The site chosen on cytochrome c from a gammaproteobacterium, a member of a family of heme proteins best known for carrying electrons, posed a mixed chemical problem. Its helices offered a greasy, shallow surface built from small residues (alanines and glycines) around two phenylalanines, while lysines, a glutamate and aspartates lay around it. A binder therefore had to bury hydrophobic side chains and also satisfy charges of both signs. The binder was a nanobody, a single antibody domain that makes contact mainly through three loops, CDR1 to CDR3. Structures and binding effects alike were computed by a structure prediction model; none was measured. Residues are numbered sequentially along each chain as shown.

Target, cytochrome c: MKRQTALSCAAVLFAVTAVAHGAGEPTPAERAVGYRQSVFHVIAGNFGPMAGMVKGEIPFDAKAFALRAERVAFLSTLPLEGFIPDSRVGKTDAKQEIWDNMDDFKAKMESFQTEAGKLAEAAKTASAIDALKPQFGKVGQACKDCHDKYKED

Starting nanobody, the first reference: QVQLVESGGGSVQAGGSLRLSCAASGVTKSLFDRGWFRQAPGKQREFVAAIFDFVGFPYYADSVKGRFTITRDNAKNTMYLQMDSLKPEDTAVYYCNASRFGPDGGIENYWGQGTQVTVSS

Here is the predicted structure of the unmutated complex.
């Protein structure tokens, strides 16, 4: 943390100071938390509408589903790099067990990546939602398996 | 194993507002989606709004966009539907819904008992 140039004003008023906000630059650990949370938010922003199509809540759009599945598959490769040592800091739902069991956590992330890749591949040629439901369910199960063990309520 | 209890239904004049609540209990940790459906007399049940539980991402049926807002309070395990600018065609029984992935990747749905919303002209 954190700041800035004082301004002098010849008139009766100074531009204050201080960035009155006292927050400094994020630490590497804080930056890693922000990075992985941002990636998970974008994953969820794509996966949610796909879940809506699978549930029949919104109309199936084969092109939109395929695009989102491809985004999820790519984005799934990114969160691991945000789990650097000692990065359970600030506001995070990540459990300490991630760093205590990193090999298992990596295996679960790899399972998610694998199933997301299979879904993206299936979505390239699917014309109906029923063809995608089984593989979508496997992706959902991979999400659940990791969250059950490694995510705070 | 998941119980959903709606509240907040009632009668209101057209143009008015109501807020529905849905309290969840039981094994709720792995719910991925919660939402609202409605059923008018003699009609098929229809989707209203839902929130993707992992990050709180909301989505809406076209007929309610801009008038209804879905939110959640994770600390209270409660979801809300704020209904503004109500119209007579919003009259229905409103059902809370929640979903989880089952062991085989199928979707398990849970339903509340329903709460009546009546909008008079």
């Amino acid at each position: 943390m954190k700041r800035q140039t004082a301004l002098s004003c010849a008139a009766v008023l100074f531009a204050v100071t201080a960035v009155a906000h006292g927050a400094g630059e994020p630490t590497p650990a804080e930056r890693a938390v922000g990075y992985r949370q941002s990636v998970f938010h974008v994953i969820a922003g794509n996966f949610g509408p796909m879940a809506g199509m699978v549930k029949g809540e919104i109309p199936f759009d084969a092109k939109a589903f395929a695009l989102r599945a491809e985004r999820v598959a790519f984005l799934s490769t990114l969160p691991l790099e945000g789990f650097i040592p000692d990065s359970r800091v600030g506001k995070t739902d990540a459990k300490q067990e991630i760093w205590d069991n990193m090999d298992d956590f990596k295996a679960k992330m790899e399972s998610f990546q694998t199933e997301a890749g299979k879904l993206a591949e299936a979505a390239k040629t699917a014309s109906a939602i029923d063809a995608l439901k089984p593989q979508f369910g496997k992706v959902g199960q991979a999400c659940k398996d990791c969250h059950d063990k490694y995510k705070e309520d | 194993q998941v119980q959903l209890v709606e509240s907040g239904g009632g009668s209101v004049q057209a143009g008015g507002s109501l807020r529905l609540s849905c309290a969840a209990s039981g094994v709720t940790k792995s719910l991925f989606d919660r939402g609202w459906f409605r059923q008018a007399p003699g009609k098929q049940r229809e989707f209203v709004a839902a929130i993707f539980d992992f990050v709180g991402f909301p989505y809406y049926a076209d007929s309610v966009k801009g008038r209804f807002t879905i939110t959640r309070d994770n600390a209270k395990n409660t979801m809300y539907l704020q209904m503004d600018s109500l119209k007579p065609e919003d009259t229905a029984v409103y059902y809370c819904n929640a979903s989880r992935f089952g062991p085989d990747g199928g979707i398990e749905n849970y339903w509340g008992q329903g709460t009546q919303v009546t909008v008079s002209s």

In the starting model, Phe52 (CDR2) and Phe101 (CDR3) of the binder covered the target's Phe47 and neighboring glycines. Binder residues Asp33, Asn97 and Ser99 engaged the target's Lys55, and Tyr59 hydrogen-bonded to its Glu57.

The first candidate carried phenylalanine 52 to arginine, in CDR2. The phenylalanine had packed on Ala44, Phe47 and Gly48 of the target. As for this substitution, the binder was predicted to end up binding about as well as before, and the reference stayed. The binder shifted on the target: Arg52 packed on Ala51 and formed a salt bridge with Glu57, while the binder's Asp53 paired with Lys144. These new charge pairs probably offset the lost aromatic packing.

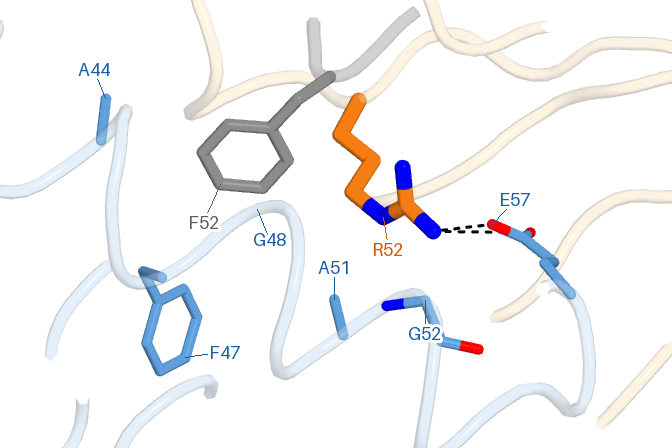
Close-up of phenylalanine 52 to arginine, with the old side chain in gray, the new one in orange and target residues, including Phe47, Ala51 and Glu57, in blue. The close-ups each come from a single predicted structure, whose polar contacts are dashed; only those that persist from model to model count as bonds in the text.

The next candidate combined phenylalanine 32 to tyrosine (CDR1) with glycine 102 to proline (CDR3). Phe32 had packed on the target's Ala51 and Lys55; Gly102 had only grazed Gln141. Per the model, binding moved sharply downward relative to the reference, which was kept. No reliable placement emerged, so the contacts could not explain the loss. Proline's rigidity may have disturbed the CDR3 loop, but the two effects were not separated.

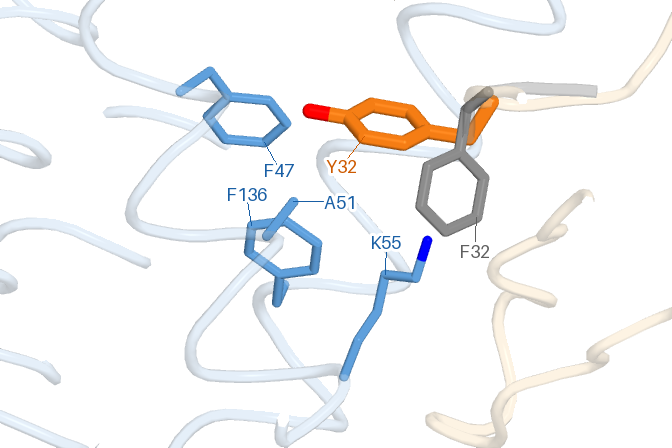
Close-up of phenylalanine 32 to tyrosine, near target residues Phe47, Ala51, Lys55 and Phe136.

Phenylalanine 52 to leucine was tried next, again replacing the ring that lay on the target's Ala44, Phe47 and Gly48. Modeling suggested that the binder plainly lost affinity for the target, and the reference was retained. The new pose was uncertain. Leucine is hydrophobic but smaller and not aromatic, so it probably covered this surface less well.

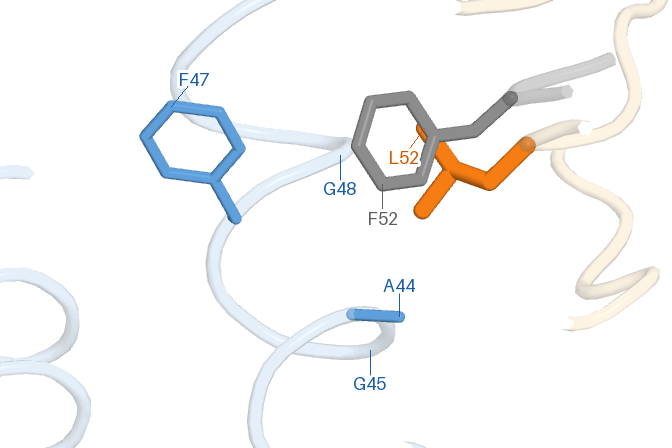
Close-up of phenylalanine 52 to leucine, with target residues Ala44, Gly45, Phe47 and Gly48.

Three CDR3 substitutions followed together: phenylalanine 101 to aspartate, isoleucine 107 to methionine and asparagine 109 to arginine. Phe101 had packed on the target's Phe47, Phe136, Gly137 and Gly140, whereas Ile107 and Asn109 had touched Lys55 only lightly. The predicted affinity of this variant, set against the reference, came out far behind, and it was dropped. The model gave no dependable contacts. A charged aspartate is poorly suited to a site lined by phenylalanines, and Arg109 would have brought positive charge toward Lys55; either may have contributed.

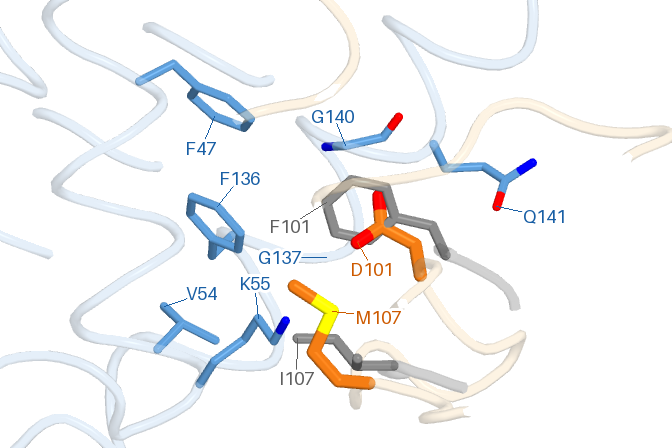
Close-up of phenylalanine 101 to aspartate and isoleucine 107 to methionine, laid onto the earlier design's pose, near target residues Phe47, Lys55 and Phe136.

Another triple candidate held serine 30 to tyrosine (CDR1), phenylalanine 57 to leucine (CDR2) and phenylalanine 101 to methionine (CDR3). Ser30 had lightly touched the target's Lys144 and Asp148, Phe57 had packed on Gly45, and Phe101 had filled the site described above. The predicted effect on binding was strongly unfavorable, and the reference stood. The interface could not be placed with confidence. Two aromatic rings were lost at once, a plausible cause, though no single substitution could be blamed.

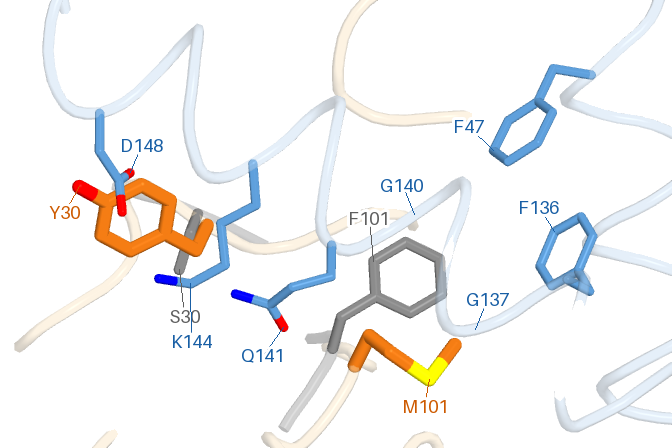
Close-up of phenylalanine 101 to methionine and serine 30 to tyrosine, laid onto the earlier design's pose, with target residues Phe47, Phe136, Lys144 and Asp148.

Valine 55 to glycine, in CDR2, removed a side chain that had packed on the target's His41 and Ala44. As for this substitution, the binder was predicted to end up binding better, and the glycine variant became the new reference. Gly55 kept only a slight touch on Ala44. The contacts themselves did not explain the gain; relief of crowding beside the helix is one possibility.

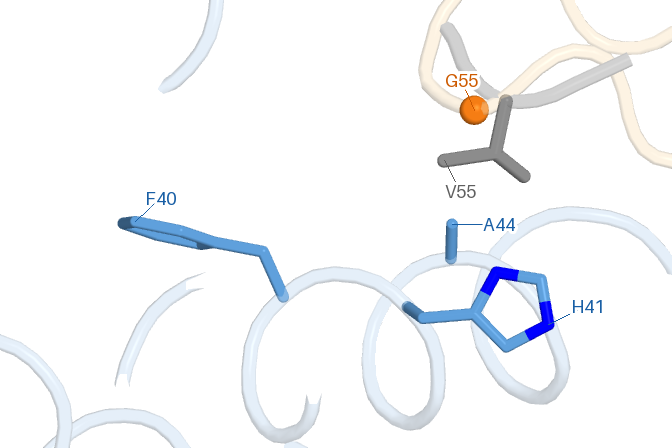
Close-up of valine 55 to glycine, with target residues Phe40, His41 and Ala44.

Lysine 29 to asparagine, in CDR1, was then tested on that reference. Lys29 had formed a salt bridge with the target's Asp153 but also lay near Lys95, a like charge. Per the model, binding moved neither up nor down, and the lysine was kept. Asn29 still packed on Asp153, and the binder's Ile107 now packed on Lys55. Losing the salt bridge was probably balanced by losing the repulsion.

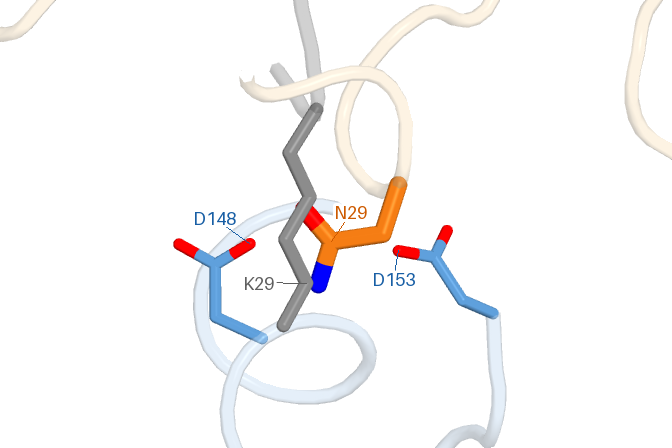
Close-up of lysine 29 to asparagine, with target residues Asp148 and Asp153.

The same lysine 29 to asparagine returned alongside aspartate 33 to tyrosine (CDR1) and phenylalanine 52 to threonine (CDR2). Asp33 had formed a salt bridge with the target's Lys55 while sitting close to the like-charged Glu57; Phe52 still covered Ala44, Phe47 and Gly48. Modeling suggested that the binder lost a great deal of affinity, and the reference was unchanged. No trustworthy pose was obtained. Since Asn29 alone had been neutral, the loss probably involved one or both of the other substitutions, and threonine is far smaller than phenylalanine.

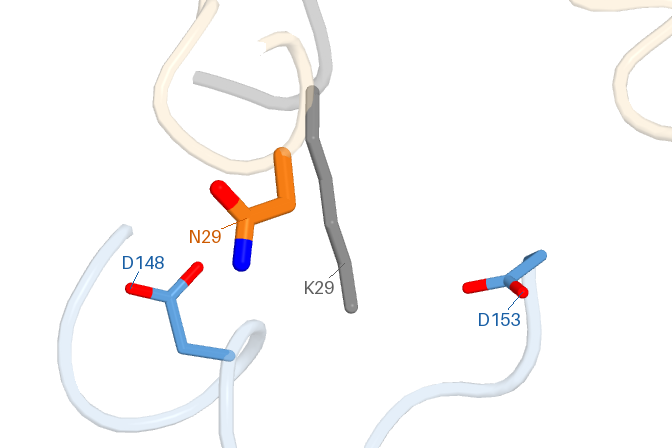
Close-up of lysine 29 to asparagine in the triple variant, with target residues Asp148 and Asp153.

Serine 30 to proline (CDR1) was next paired with glycine 102 to arginine (CDR3). Ser30 had packed on the target's Lys144, and Gly102 had grazed Gln141. The predicted affinity of the pair, set against the reference, came out behind, and it was not adopted. Pro30 still packed on Lys144, but Arg102 found no lasting partner and the binder shifted. Phe52 lost Ala44 and Phe101 lost Gly140, while Phe32 gained Phe47 and Phe136. The pair apparently disturbed the aromatic packing, with the responsibility unresolved.

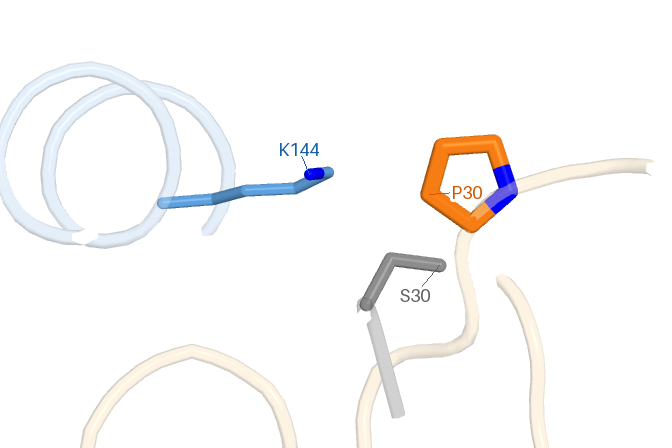
Close-up of serine 30 to proline, with target residue Lys144.

Two tryptophans came together in the next candidate: phenylalanine 52 to tryptophan (CDR2) and serine 99 to tryptophan (CDR3). Phe52 had held its usual place on Ala44, Phe47 and Gly48, and Ser99 had hydrogen-bonded to and packed on the target's Lys55. The predicted effect on binding was heavily unfavorable, so the reference remained. The pose was unreliable. Both new side chains are bulky, and one or both may not have fitted.

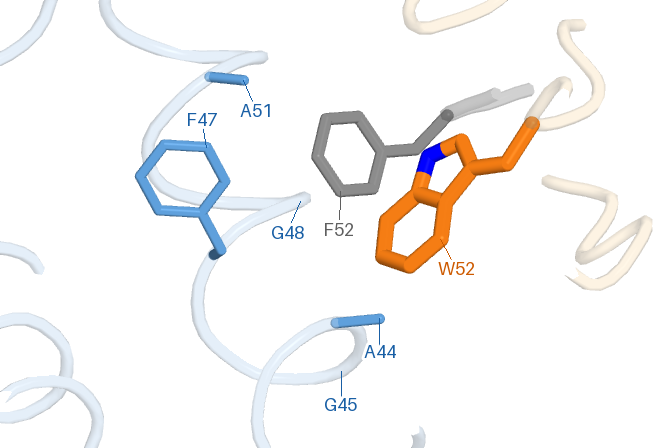
Close-up of phenylalanine 52 to tryptophan, with target residues Ala44, Phe47, Gly48 and Ala51.

A further candidate joined aspartate 33 to glutamine (CDR1), phenylalanine 54 to tryptophan (CDR2) and aspartate 104 to glycine (CDR3). Asp33 had been caught between the target's Lys55 and Glu57, Phe54 had packed on His147, and Asp104 had made no steady contact. As for this trio, the binder was predicted to end up binding better, and all three were carried forward. Gln33 hydrogen-bonded to Glu57, Trp54 packed on Cys143 and His147 and hydrogen-bonded to the latter, and Gly104 brushed Gln141. Some contacts with Lys55 from Asn97 and Ser99 were lost. Replacing an acid near Glu57 with a neutral side chain probably eased repulsion, but the gain belonged to the trio.

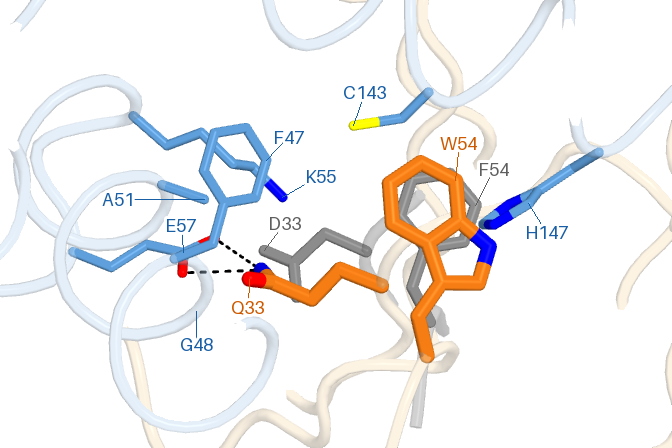
Close-up of phenylalanine 54 to tryptophan and aspartate 33 to glutamine, with target residues Lys55, Glu57, Cys143 and His147.

Phenylalanine 52 to arginine was now repeated on the new reference, where Phe52 still packed on Ala44, Phe47 and Gly48. Per the model, binding moved steeply downward, and the phenylalanine stayed. This time no confident arrangement appeared. The substitution had been neutral in the starting design, so its effect depended on the surrounding sequence; the contacts did not show why.

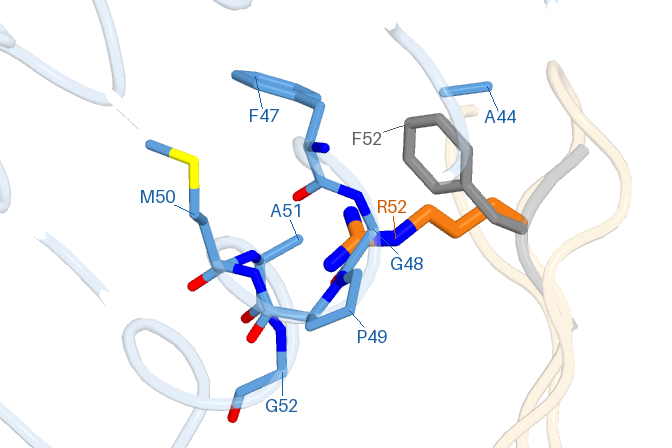
Close-up of phenylalanine 52 to arginine, laid onto the earlier design's pose, with target residues Ala44, Phe47, Gly48 and Ala51.

Phenylalanine 52 to arginine was also combined with glycine 102 to arginine, a position that had only skimmed the target's Gln141. Modeling suggested that the binder again lost much of its affinity, and the reference held. The placement was once more unreliable. Arg52 alone had already done comparable harm, so the pair revealed little about Arg102.

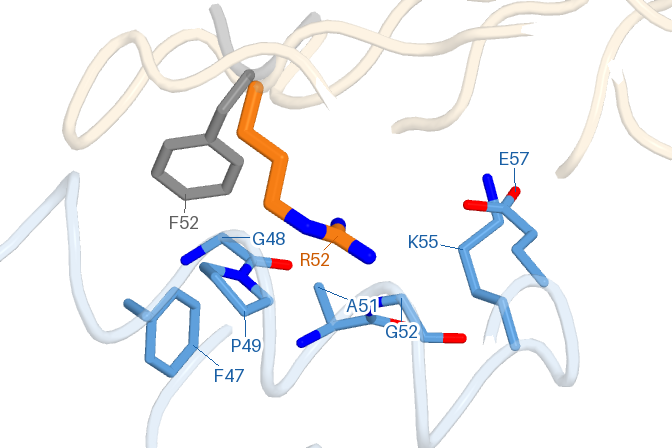
Close-up of phenylalanine 52 to arginine in the double variant, laid onto the earlier design's pose, with target residues Phe47, Ala51, Lys55 and Glu57.

Serine 30 to proline was next examined alone. Ser30 was in light contact with the target's Lys144 and Asp148. The predicted affinity of the variant, set against the reference, came out far behind, and the serine was kept. No firm pose was found. Proline restricts the backbone, which may have disfavored the CDR1 shape needed here.

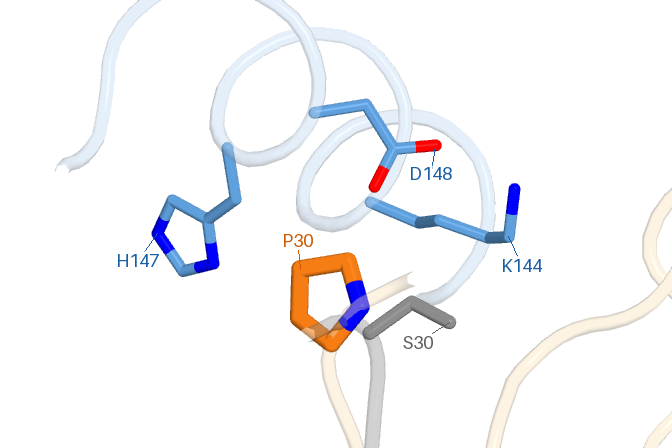
Close-up of serine 30 to proline, laid onto the earlier design's pose, with target residues Lys144, His147 and Asp148.

Next came phenylalanine 32 to leucine (CDR1), tyrosine 59 to phenylalanine (CDR2) and serine 99 to tyrosine (CDR3). Phe32 had lightly touched the target's Ala51 and Lys55; Tyr59 had packed on Gly52, Glu57 and Ile58 and hydrogen-bonded to Glu57; Ser99 had hydrogen-bonded to Lys55. The predicted effect on binding was severely unfavorable, and none was adopted. The model offered no settled interface. Phenylalanine lacks the hydroxyl that tyrosine can use for hydrogen bonding, one likely contributor among three.

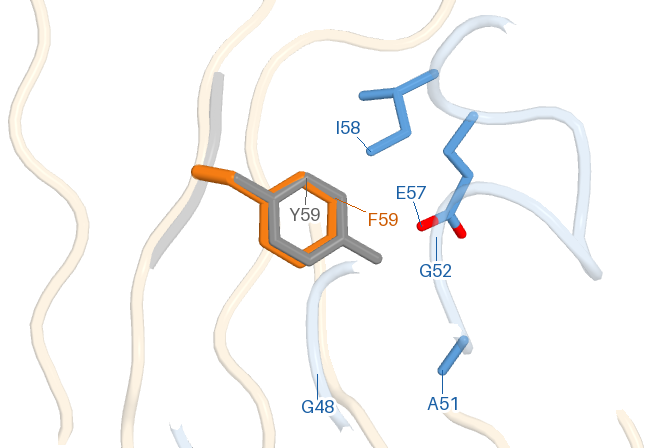
Close-up of tyrosine 59 to phenylalanine, laid onto the earlier design's pose, with target residues Gly52, Glu57 and Ile58.

Two CDR3 substitutions followed: glycine 104 to glutamate and asparagine 109 to aspartate. Gly104 had brushed the target's Gln141, and Asn109 had lightly touched Lys55. As for this pair, the binder was predicted to end up binding better, and it became the reference. Asp109 formed a salt bridge with Lys55, and the binder's Gln33 now packed on that lysine too; Glu104 still only brushed Gln141. The new charge pair was the likelier source of the gain, although the two substitutions were not tested apart.

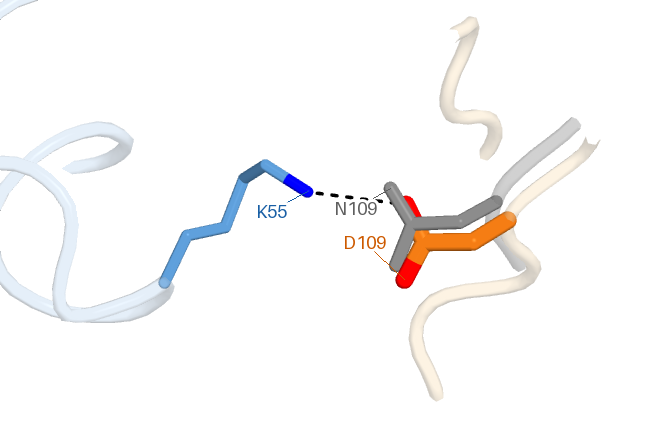
Close-up of asparagine 109 to aspartate, with target residue Lys55.

The last candidate combined lysine 29 to serine (CDR1) with proline 103 to lysine and glutamate 104 to glycine (both CDR3). Lys29 had hydrogen-bonded to the backbone of the target's Asp148 and Lys151, near Lys95; Pro103 and Glu104 had only brushed Gln141. Per the model, binding moved neither up nor down, and the reference was left as it was. Ser29 made only slight contact with Lys144 and Asp148, but the backbones of Gly104 and Ser30 hydrogen-bonded to Gln141 and Asp148. These gains probably offset what Lys29 had supplied.

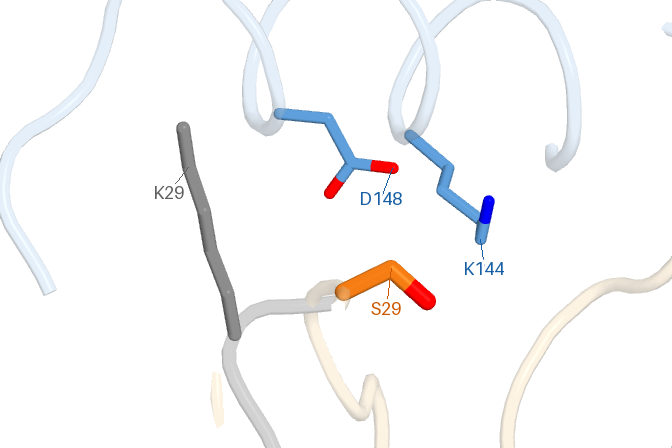
Close-up of lysine 29 to serine, with the old binder laid onto the new pose and target residues Lys144 and Asp148.

The best design overall was therefore the one carrying Gln33, Trp54, Gly55, Glu104 and Asp109, predicted to bind far better than the starting nanobody.

Final nanobody: QVQLVESGGGSVQAGGSLRLSCAASGVTKSLFQRGWFRQAPGKQREFVAAIFDWGGFPYYADSVKGRFTITRDNAKNTMYLQMDSLKPEDTAVYYCNASRFGPEGGIEDYWGQGTQVTVSS

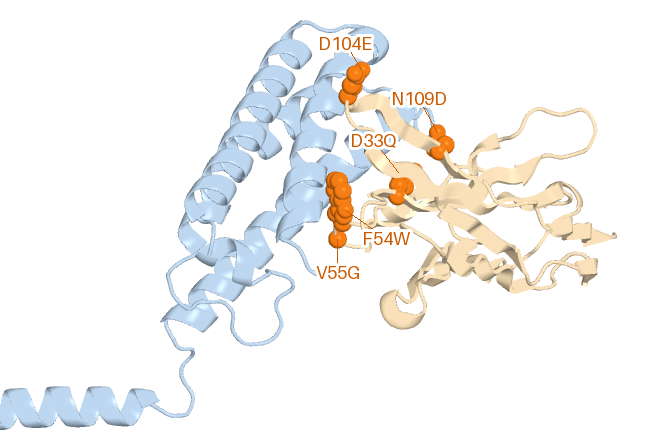
The whole final complex, with the target in pale blue, the binder in pale orange and the side chains that differ from the start as orange spheres.

Taken together, the predictions favored a binder that set aromatic rings against the target's helices and matched polar groups to its charged residues. Position 52 carried the clearest lesson: phenylalanine suited the surface of Ala44, Phe47 and Gly48, leucine alone was worse, and arginine was tolerated only in the starting design. Phenylalanine also appeared preferable at 101, against the target's Phe47 and Phe136, though its replacements were tested only in company. Tryptophan at 54, near Cys143 and His147, and neutral glutamine at 33, beside Glu57, belonged to a favorable trio. Aspartate at 109 was well matched to Lys55, and tyrosine at 59 to Glu57, with the same reservation about combined changes. Glycine at 55 was favored on its own evidence. Position 29 looked tolerant, since asparagine alone cost nothing. The predictions advised against proline at 30 and, less certainly, against bulky side chains at 99 or any replacement of Gly102, which was never tested alone.